Binder design against a Dyadobacter LuxR-family regulator

The target was a two-component transcriptional regulator of the LuxR family from Dyadobacter. The site was a largely helical surface with adjoining loops, and the starting design was a 65-residue minibinder that met it with two helices.

Target sequence: MTELSGADARAIIIVDTYPVSRQGLAALLTAEFPQWSIAQAKTVNELTGSEPGLSSGLFILVINSDFEEEEYNPVTELRNTYPNAHIILYGEELRAEAAIDYLKNGVKGYISKHKDLTELVSCVLTVNAGGTYLSDDHLKSLFRYLIENYKTSRKQDLLTPRQREVAKLLVQGLTTSGIAEHTGLHISTISTFKAAIFAKLGIDNVVKLKQLLADEDNV

Starting binder: MRSRRQILEDKIFYYRLLRALVEQEEARIRSGTSDRPESERLIRMLERWARELRRAIEDMERAMQ

All structures and binding outcomes here were computed, and none was measured. Every change was made in the binder, and each variant was built on and compared with the running best.

1. V22A shortened binder Val22, a first-helix residue with no steady target contact. Taken alone, this variant looked likely to bind far less tightly than the starting design. It had no reliable pose, and the contacts did not explain the loss. Valine may have supported the binder's own packing.

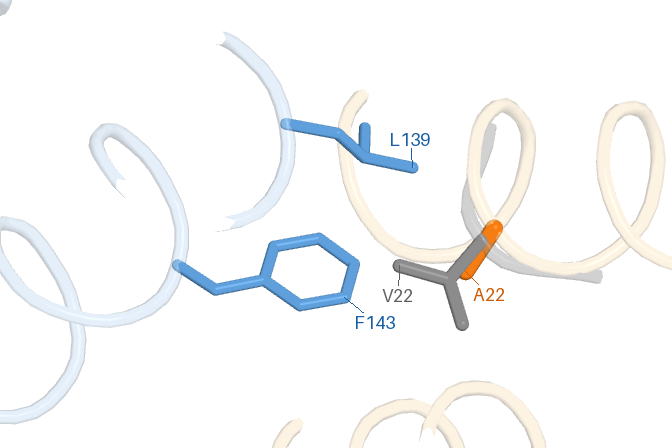
V22A near target Leu139 and Phe143, with the old side chain gray, the new one orange and target residues blue. Here and below, any dashes link polar atoms that lie close in one sampled model; some don't hold up in repeat predictions, and the text doesn't count them.

2. Q24L and W49Y changed both helices. Binder Gln24 had hydrogen-bonded to the backbone of target Thr132, while binder Trp49 lay against target Leu139, Lys140 and Phe143. The pair was expected to weaken the complex greatly, and its placement was uncertain. Leucine cannot make that hydrogen bond and tyrosine covers less surface than tryptophan, so either could have contributed.

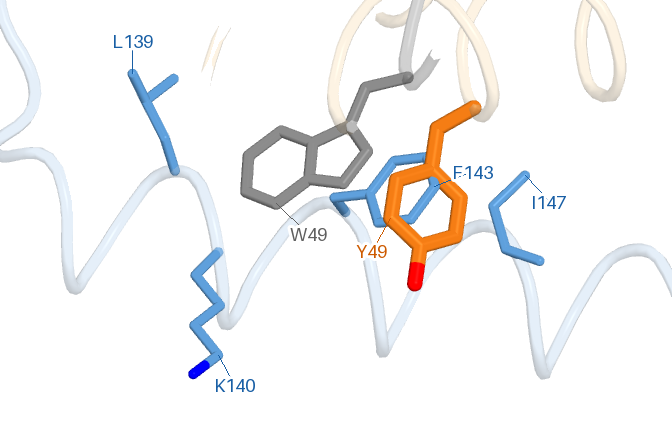
W49Y laid onto the earlier design's pose, beside target Leu139, Lys140 and Phe143.

3. L21N and E25D both fell in the first helix. Binder Leu21 had touched target Thr132, Leu134 and Leu139, and binder Glu25 had touched target Leu139 near the like-charged Asp136. Modelled with the target, this variant seemed a much weaker binder, with no trustworthy pose. Putting a polar amide against leucines was a plausible cost, though the changes were not separated.

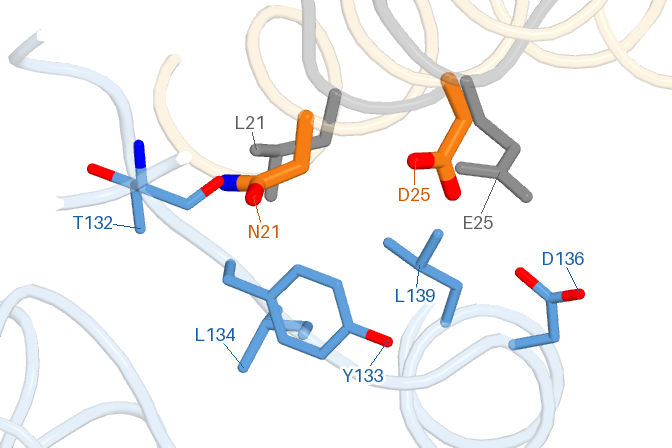
L21N and E25D with target Thr132, Leu134, Asp136 and Leu139.

4. W49F replaced the second-helix tryptophan that covered target Leu139, Lys140 and Phe143. The predicted outcome for engagement of the target was a loss, and the binder could not be placed with confidence. Phenylalanine kept an aromatic ring, which suggested that the larger indole, or its NH group, also mattered.

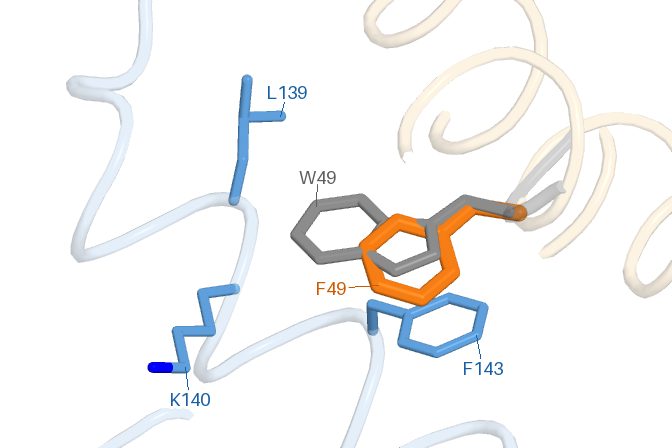
W49F laid onto the earlier design's pose, with target Leu139, Lys140 and Phe143.

5. Y15T replaced binder Tyr15 in the first helix, which had rested on target Leu146 and Tyr150 and hydrogen-bonded to their backbone. The computation gave weaker binding and no dependable pose. Threonine retained a hydroxyl but was probably too short to reach the same backbone or replace the ring's packing.

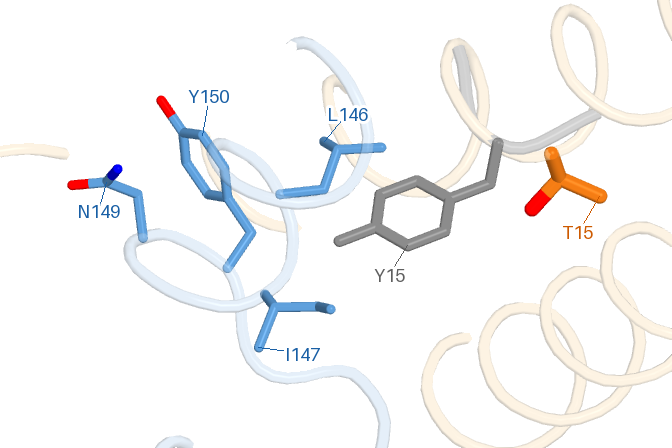
Y15T near target Leu146 and Tyr150.

6. Q24E turned the binder amide that bonded to the backbone of target Thr132 into an acid. This variant looked likely to bind far less tightly than the running best, and its position was unresolved. Glutamate, like the leucine tried earlier, has no side-chain hydrogen bond donor, so a need for one here would fit both results.

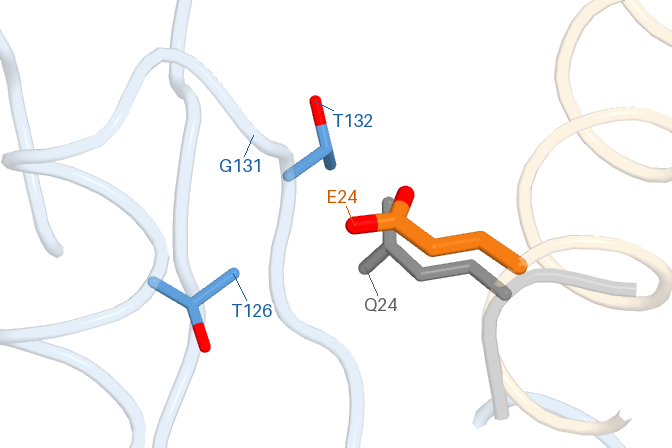
Q24E beside target Gly131 and Thr132.

7. L17F and A56I enlarged a side chain on each helix. Binder Leu17 had contacted target Leu103, and binder Ala56 had contacted target Tyr150. The pair was expected to strengthen the complex, and it became the running best. Both new residues kept those partners, while binder Tyr14 also reached target Leu146. Fuller hydrophobic packing was a likely reason, but this variant could not divide the credit.

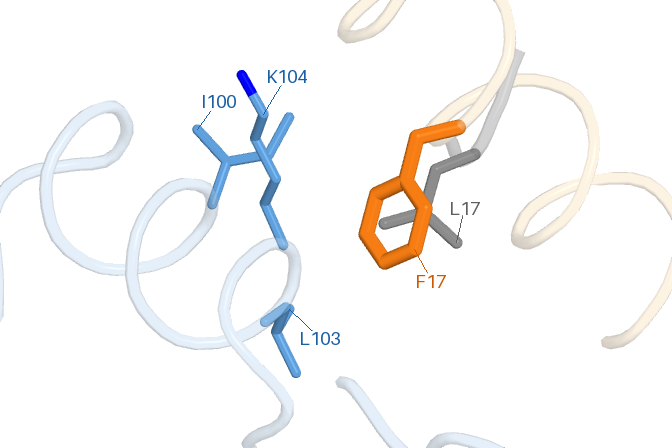
L17F with target Ile100, Leu103 and Lys104.

8. I56A put alanine back where binder Ile56 met target Tyr150, leaving binder Phe17 in place. In the model this seemed a weaker binder, so isoleucine stayed. Alanine still touched target Tyr150, but binder Tyr14 lost target Leu146. The larger side chain evidently helped in this background, perhaps by settling how the helices sat on the target.

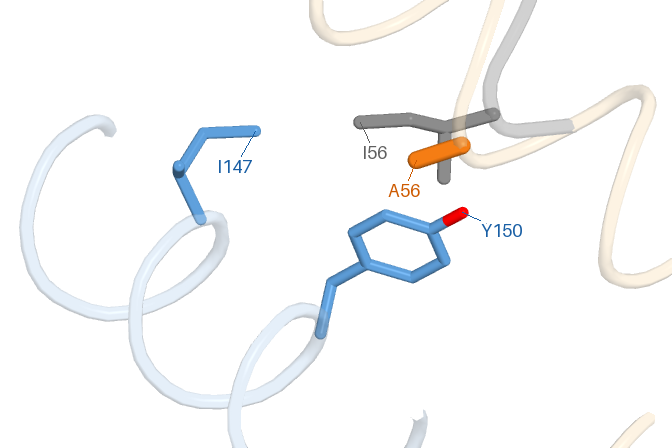
I56A near target Ile147 and Tyr150.

9. R4E reversed the charge of binder Arg4, which had no lasting target contact, and E25D shortened binder Glu25, which lay by target Leu139 and Asp136. The predicted outcome was essentially no change, and neither was kept. Binder Glu4 remained free, and binder Asp25 had the same neighbours and charge mismatch as before. That tolerance pointed toward L21N as the problem in variant 3, although the backgrounds differed.

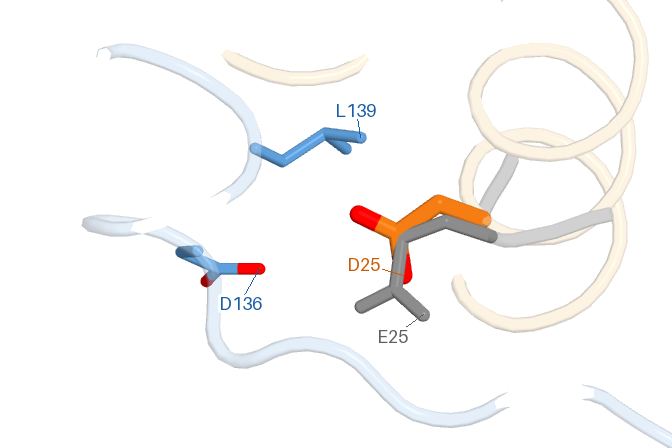
E25D with target Asp136 and Leu139.

10. R4K swapped one positive residue for another at that free position, while Y15F removed the hydroxyl from binder Tyr15, the backbone-bonding partner of target Leu146 and Tyr150. Computed binding was much weaker, with no credible pose. Y15F was the likelier cause, since neither phenylalanine nor threonine could hold a hydroxyl at the tip of a long side chain, but it was not tested alone.

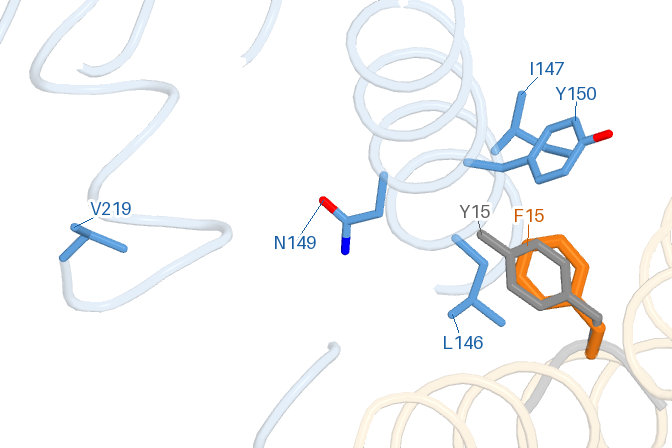
Y15F beside target Leu146, Ile147 and Tyr150.

11. W49Q and L53W moved the tryptophan one turn along the second helix. Binder Trp49 had covered target Leu139, Lys140 and Phe143, and binder Leu53 had also touched that phenylalanine. The variant looked likely to bind far less tightly, and no firm placement emerged. Glutamine may have left the hydrophobic patch poorly covered, or the new indole may have crowded it.

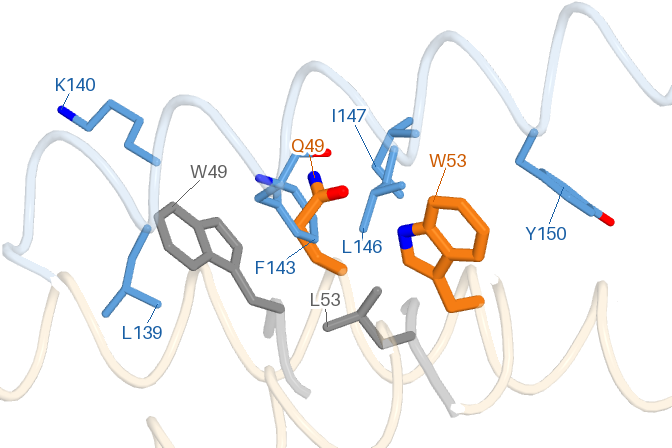
W49Q and L53W laid onto the earlier design's pose, near target Leu139, Phe143 and Leu146.

12. Y14F removed the hydroxyl from binder Tyr14, a first-helix residue against target Ile100, Lys104 and Leu146. It was expected to strengthen the complex and was carried forward. Binder Phe14 kept those contacts and added target Leu103 and Val219. Binder Arg2 gained a salt bridge and backbone hydrogen bond with target Asp217, though it also lay near the like-charged target Lys104. Tyr14 had shown no hydrogen bond to the target, so a plain ring probably suited these mostly nonpolar surroundings better.

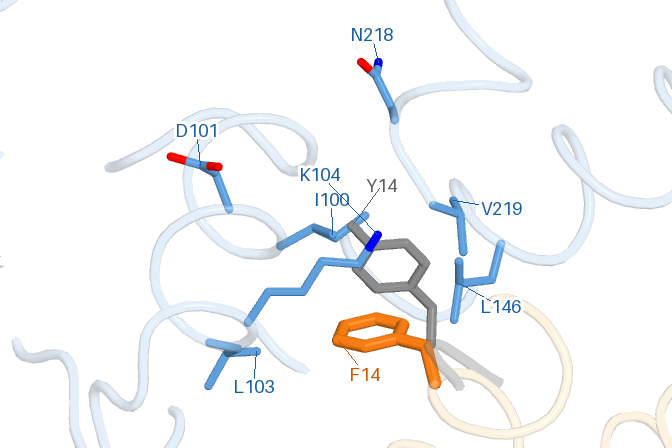
Y14F among target Ile100, Leu103, Lys104, Leu146 and Val219.

13. W49H put a smaller, more polar ring in place of binder Trp49, over target Leu139, Lys140 and Phe143. The modelled variant seemed a far weaker binder and lacked a convincing pose. Histidine can offer a ring NH, so this result and W49F together suggested that broad nonpolar surface was what tryptophan supplied.

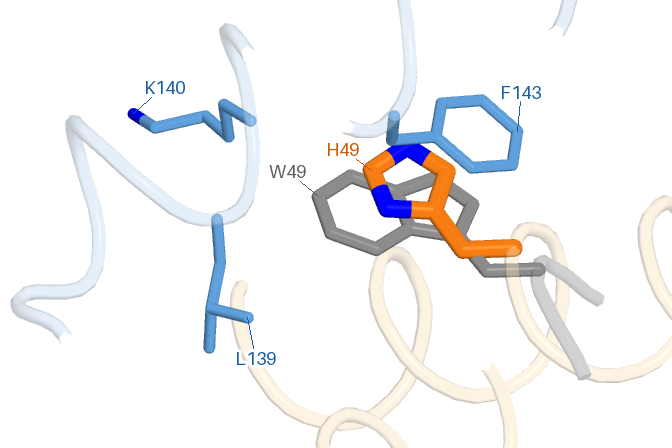
W49H with target Leu139, Lys140 and Phe143.

14. R2K replaced binder Arg2, the loop residue bonded to target Asp217, and L53I reshaped binder Leu53 against target Phe143. The predicted outcome was a large loss, with the binding position left in doubt. Lysine lacks arginine's flat, multi-donor head, and isoleucine branches closer to the helix backbone. Either difference could have mattered, conservative as the changes looked.

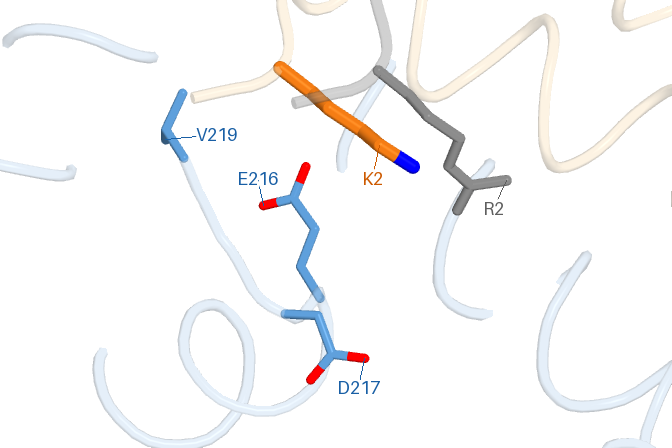
R2K near target Glu216, Asp217 and Val219.

15. E52Y and L53N changed neighbouring second-helix residues that had both touched target Phe143. Computed binding was much weaker, and the binder adopted a different pose. Binder Tyr52 met target Ile147 and Lys151 and hydrogen-bonded to the latter's backbone, while binder Asn53 held no steady contact. The new interactions apparently did not make up for leaving target Phe143.

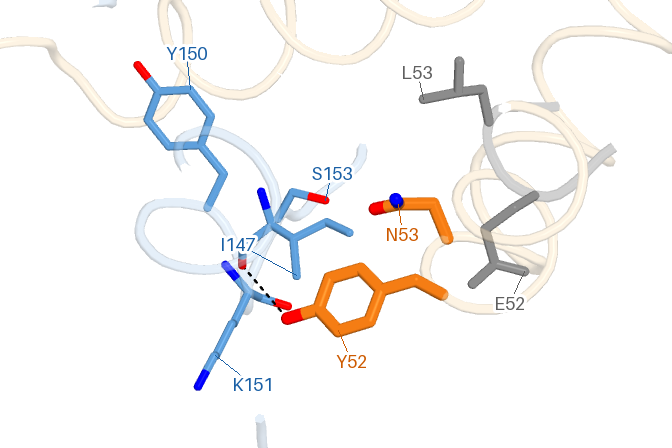
E52Y and L53N, with the old binder laid onto the variant's pose, near target Ile147, Tyr150 and Lys151.

16. D10N neutralised binder Asp10, which only grazed target Val219, and L21G removed the binder side chain resting on target Thr132 and Leu134. This variant looked likely to bind far less tightly, and it could not be positioned reliably. Glycine both removes packing and tends to loosen a helix. As with L21N, losing the leucine was a reasonable suspect, but a second change confounded it.

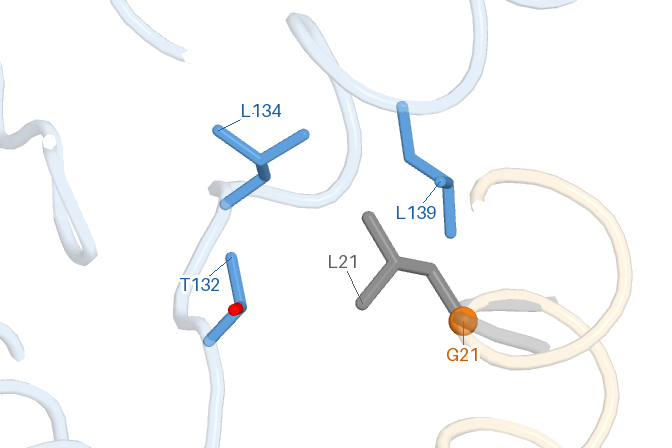
L21G laid onto the earlier design's pose, with target Thr132, Leu134 and Leu139.

17. W49L and E52Y altered two binder residues that shared target Phe143, with binder Trp49 also covering target Leu139 and Lys140. The pair was expected to weaken the complex greatly and gave no settled pose. Leucine probably covered too little of the patch, consistent with the other Trp49 replacements, though the tyrosine may have contributed.

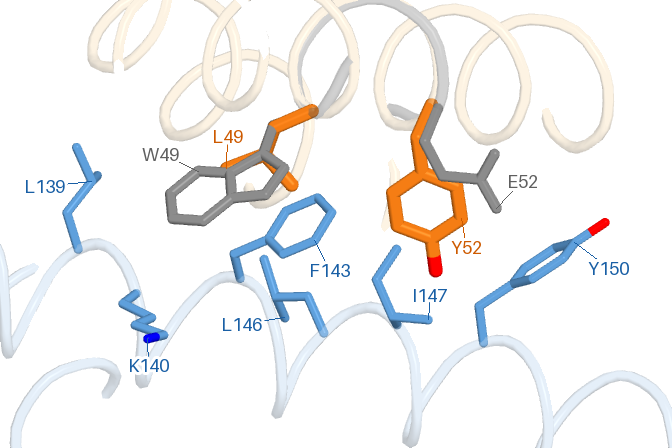
W49L and E52Y laid onto the earlier design's pose, near target Leu139, Lys140 and Phe143.

18. A27G trimmed binder Ala27, a first-helix residue without steady target contact, and I56A shortened binder Ile56 against target Tyr150. The modelled variant seemed a stronger binder and became the running best. The pose shifted, with binder Gly27 still free and binder Ala56 just brushing target Ile147. Binder Arg2 left target Asp217 to lie on target Glu97 and form a salt bridge with target Asp101. Binder Asp10 gained target Ile100, and binder Arg4 no longer sat near the like-charged target Arg164. Since I56A had been unfavourable in variant 8, its effect probably depended on context, here Phe14 and Gly27. Neither change could be credited alone.

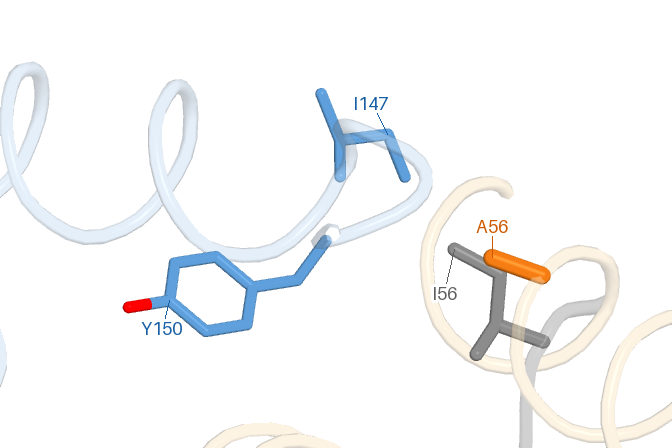
I56A with target Ile147 and Tyr150.

Variant 18 was the best overall. It differed from the start by Y14F, L17F and A27G, had a confidently modelled interface, and was predicted to bind far better.

Final binder: MRSRRQILEDKIFFYRFLRALVEQEEGRIRSGTSDRPESERLIRMLERWARELRRAIEDMERAMQ

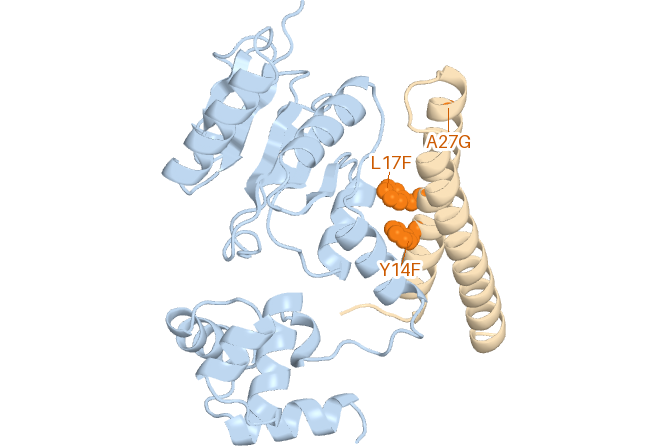
The whole final complex, with the target pale blue, the binder pale orange and side chains that differ from the start as orange spheres.

The predictions favoured broad hydrophobic coverage of this target. In the final pose, binder Phe14 had moved onto target Leu139, Leu142, Phe143 and Leu146, while binder Phe17 covered target Leu103, Thr132 and Leu134. Binder Phe13 lay on target Leu103 and Lys104, and binder Leu21 on target Thr132 and Leu139. From the second helix, Trp49 covered target Leu139, Lys140 and Phe143, Glu52 touched target Phe143, and Leu53 met target Leu146 and Ile147. Single changes best supported phenylalanine at binder position 14 and tryptophan at 49. The case for Phe17, Leu21 and Leu53 rested on paired changes.

Around that core, the models favoured matched polar groups. Binder Gln24 bonded to the backbone of target Thr132, and binder Lys11 to that of target Leu146 and Glu148. Salt bridges joined binder Arg2 to target Asp101 and binder Asp10 to target Lys104.

The predictions argued against smaller side chains at binder position 49, an acid at 24, and small or polar residues at 21 and 53. They also argued for care with binder Val22 and Tyr15, whose replacement was costly earlier although neither featured in the final interface. At binder position 56, the favoured size appeared to depend on the pose.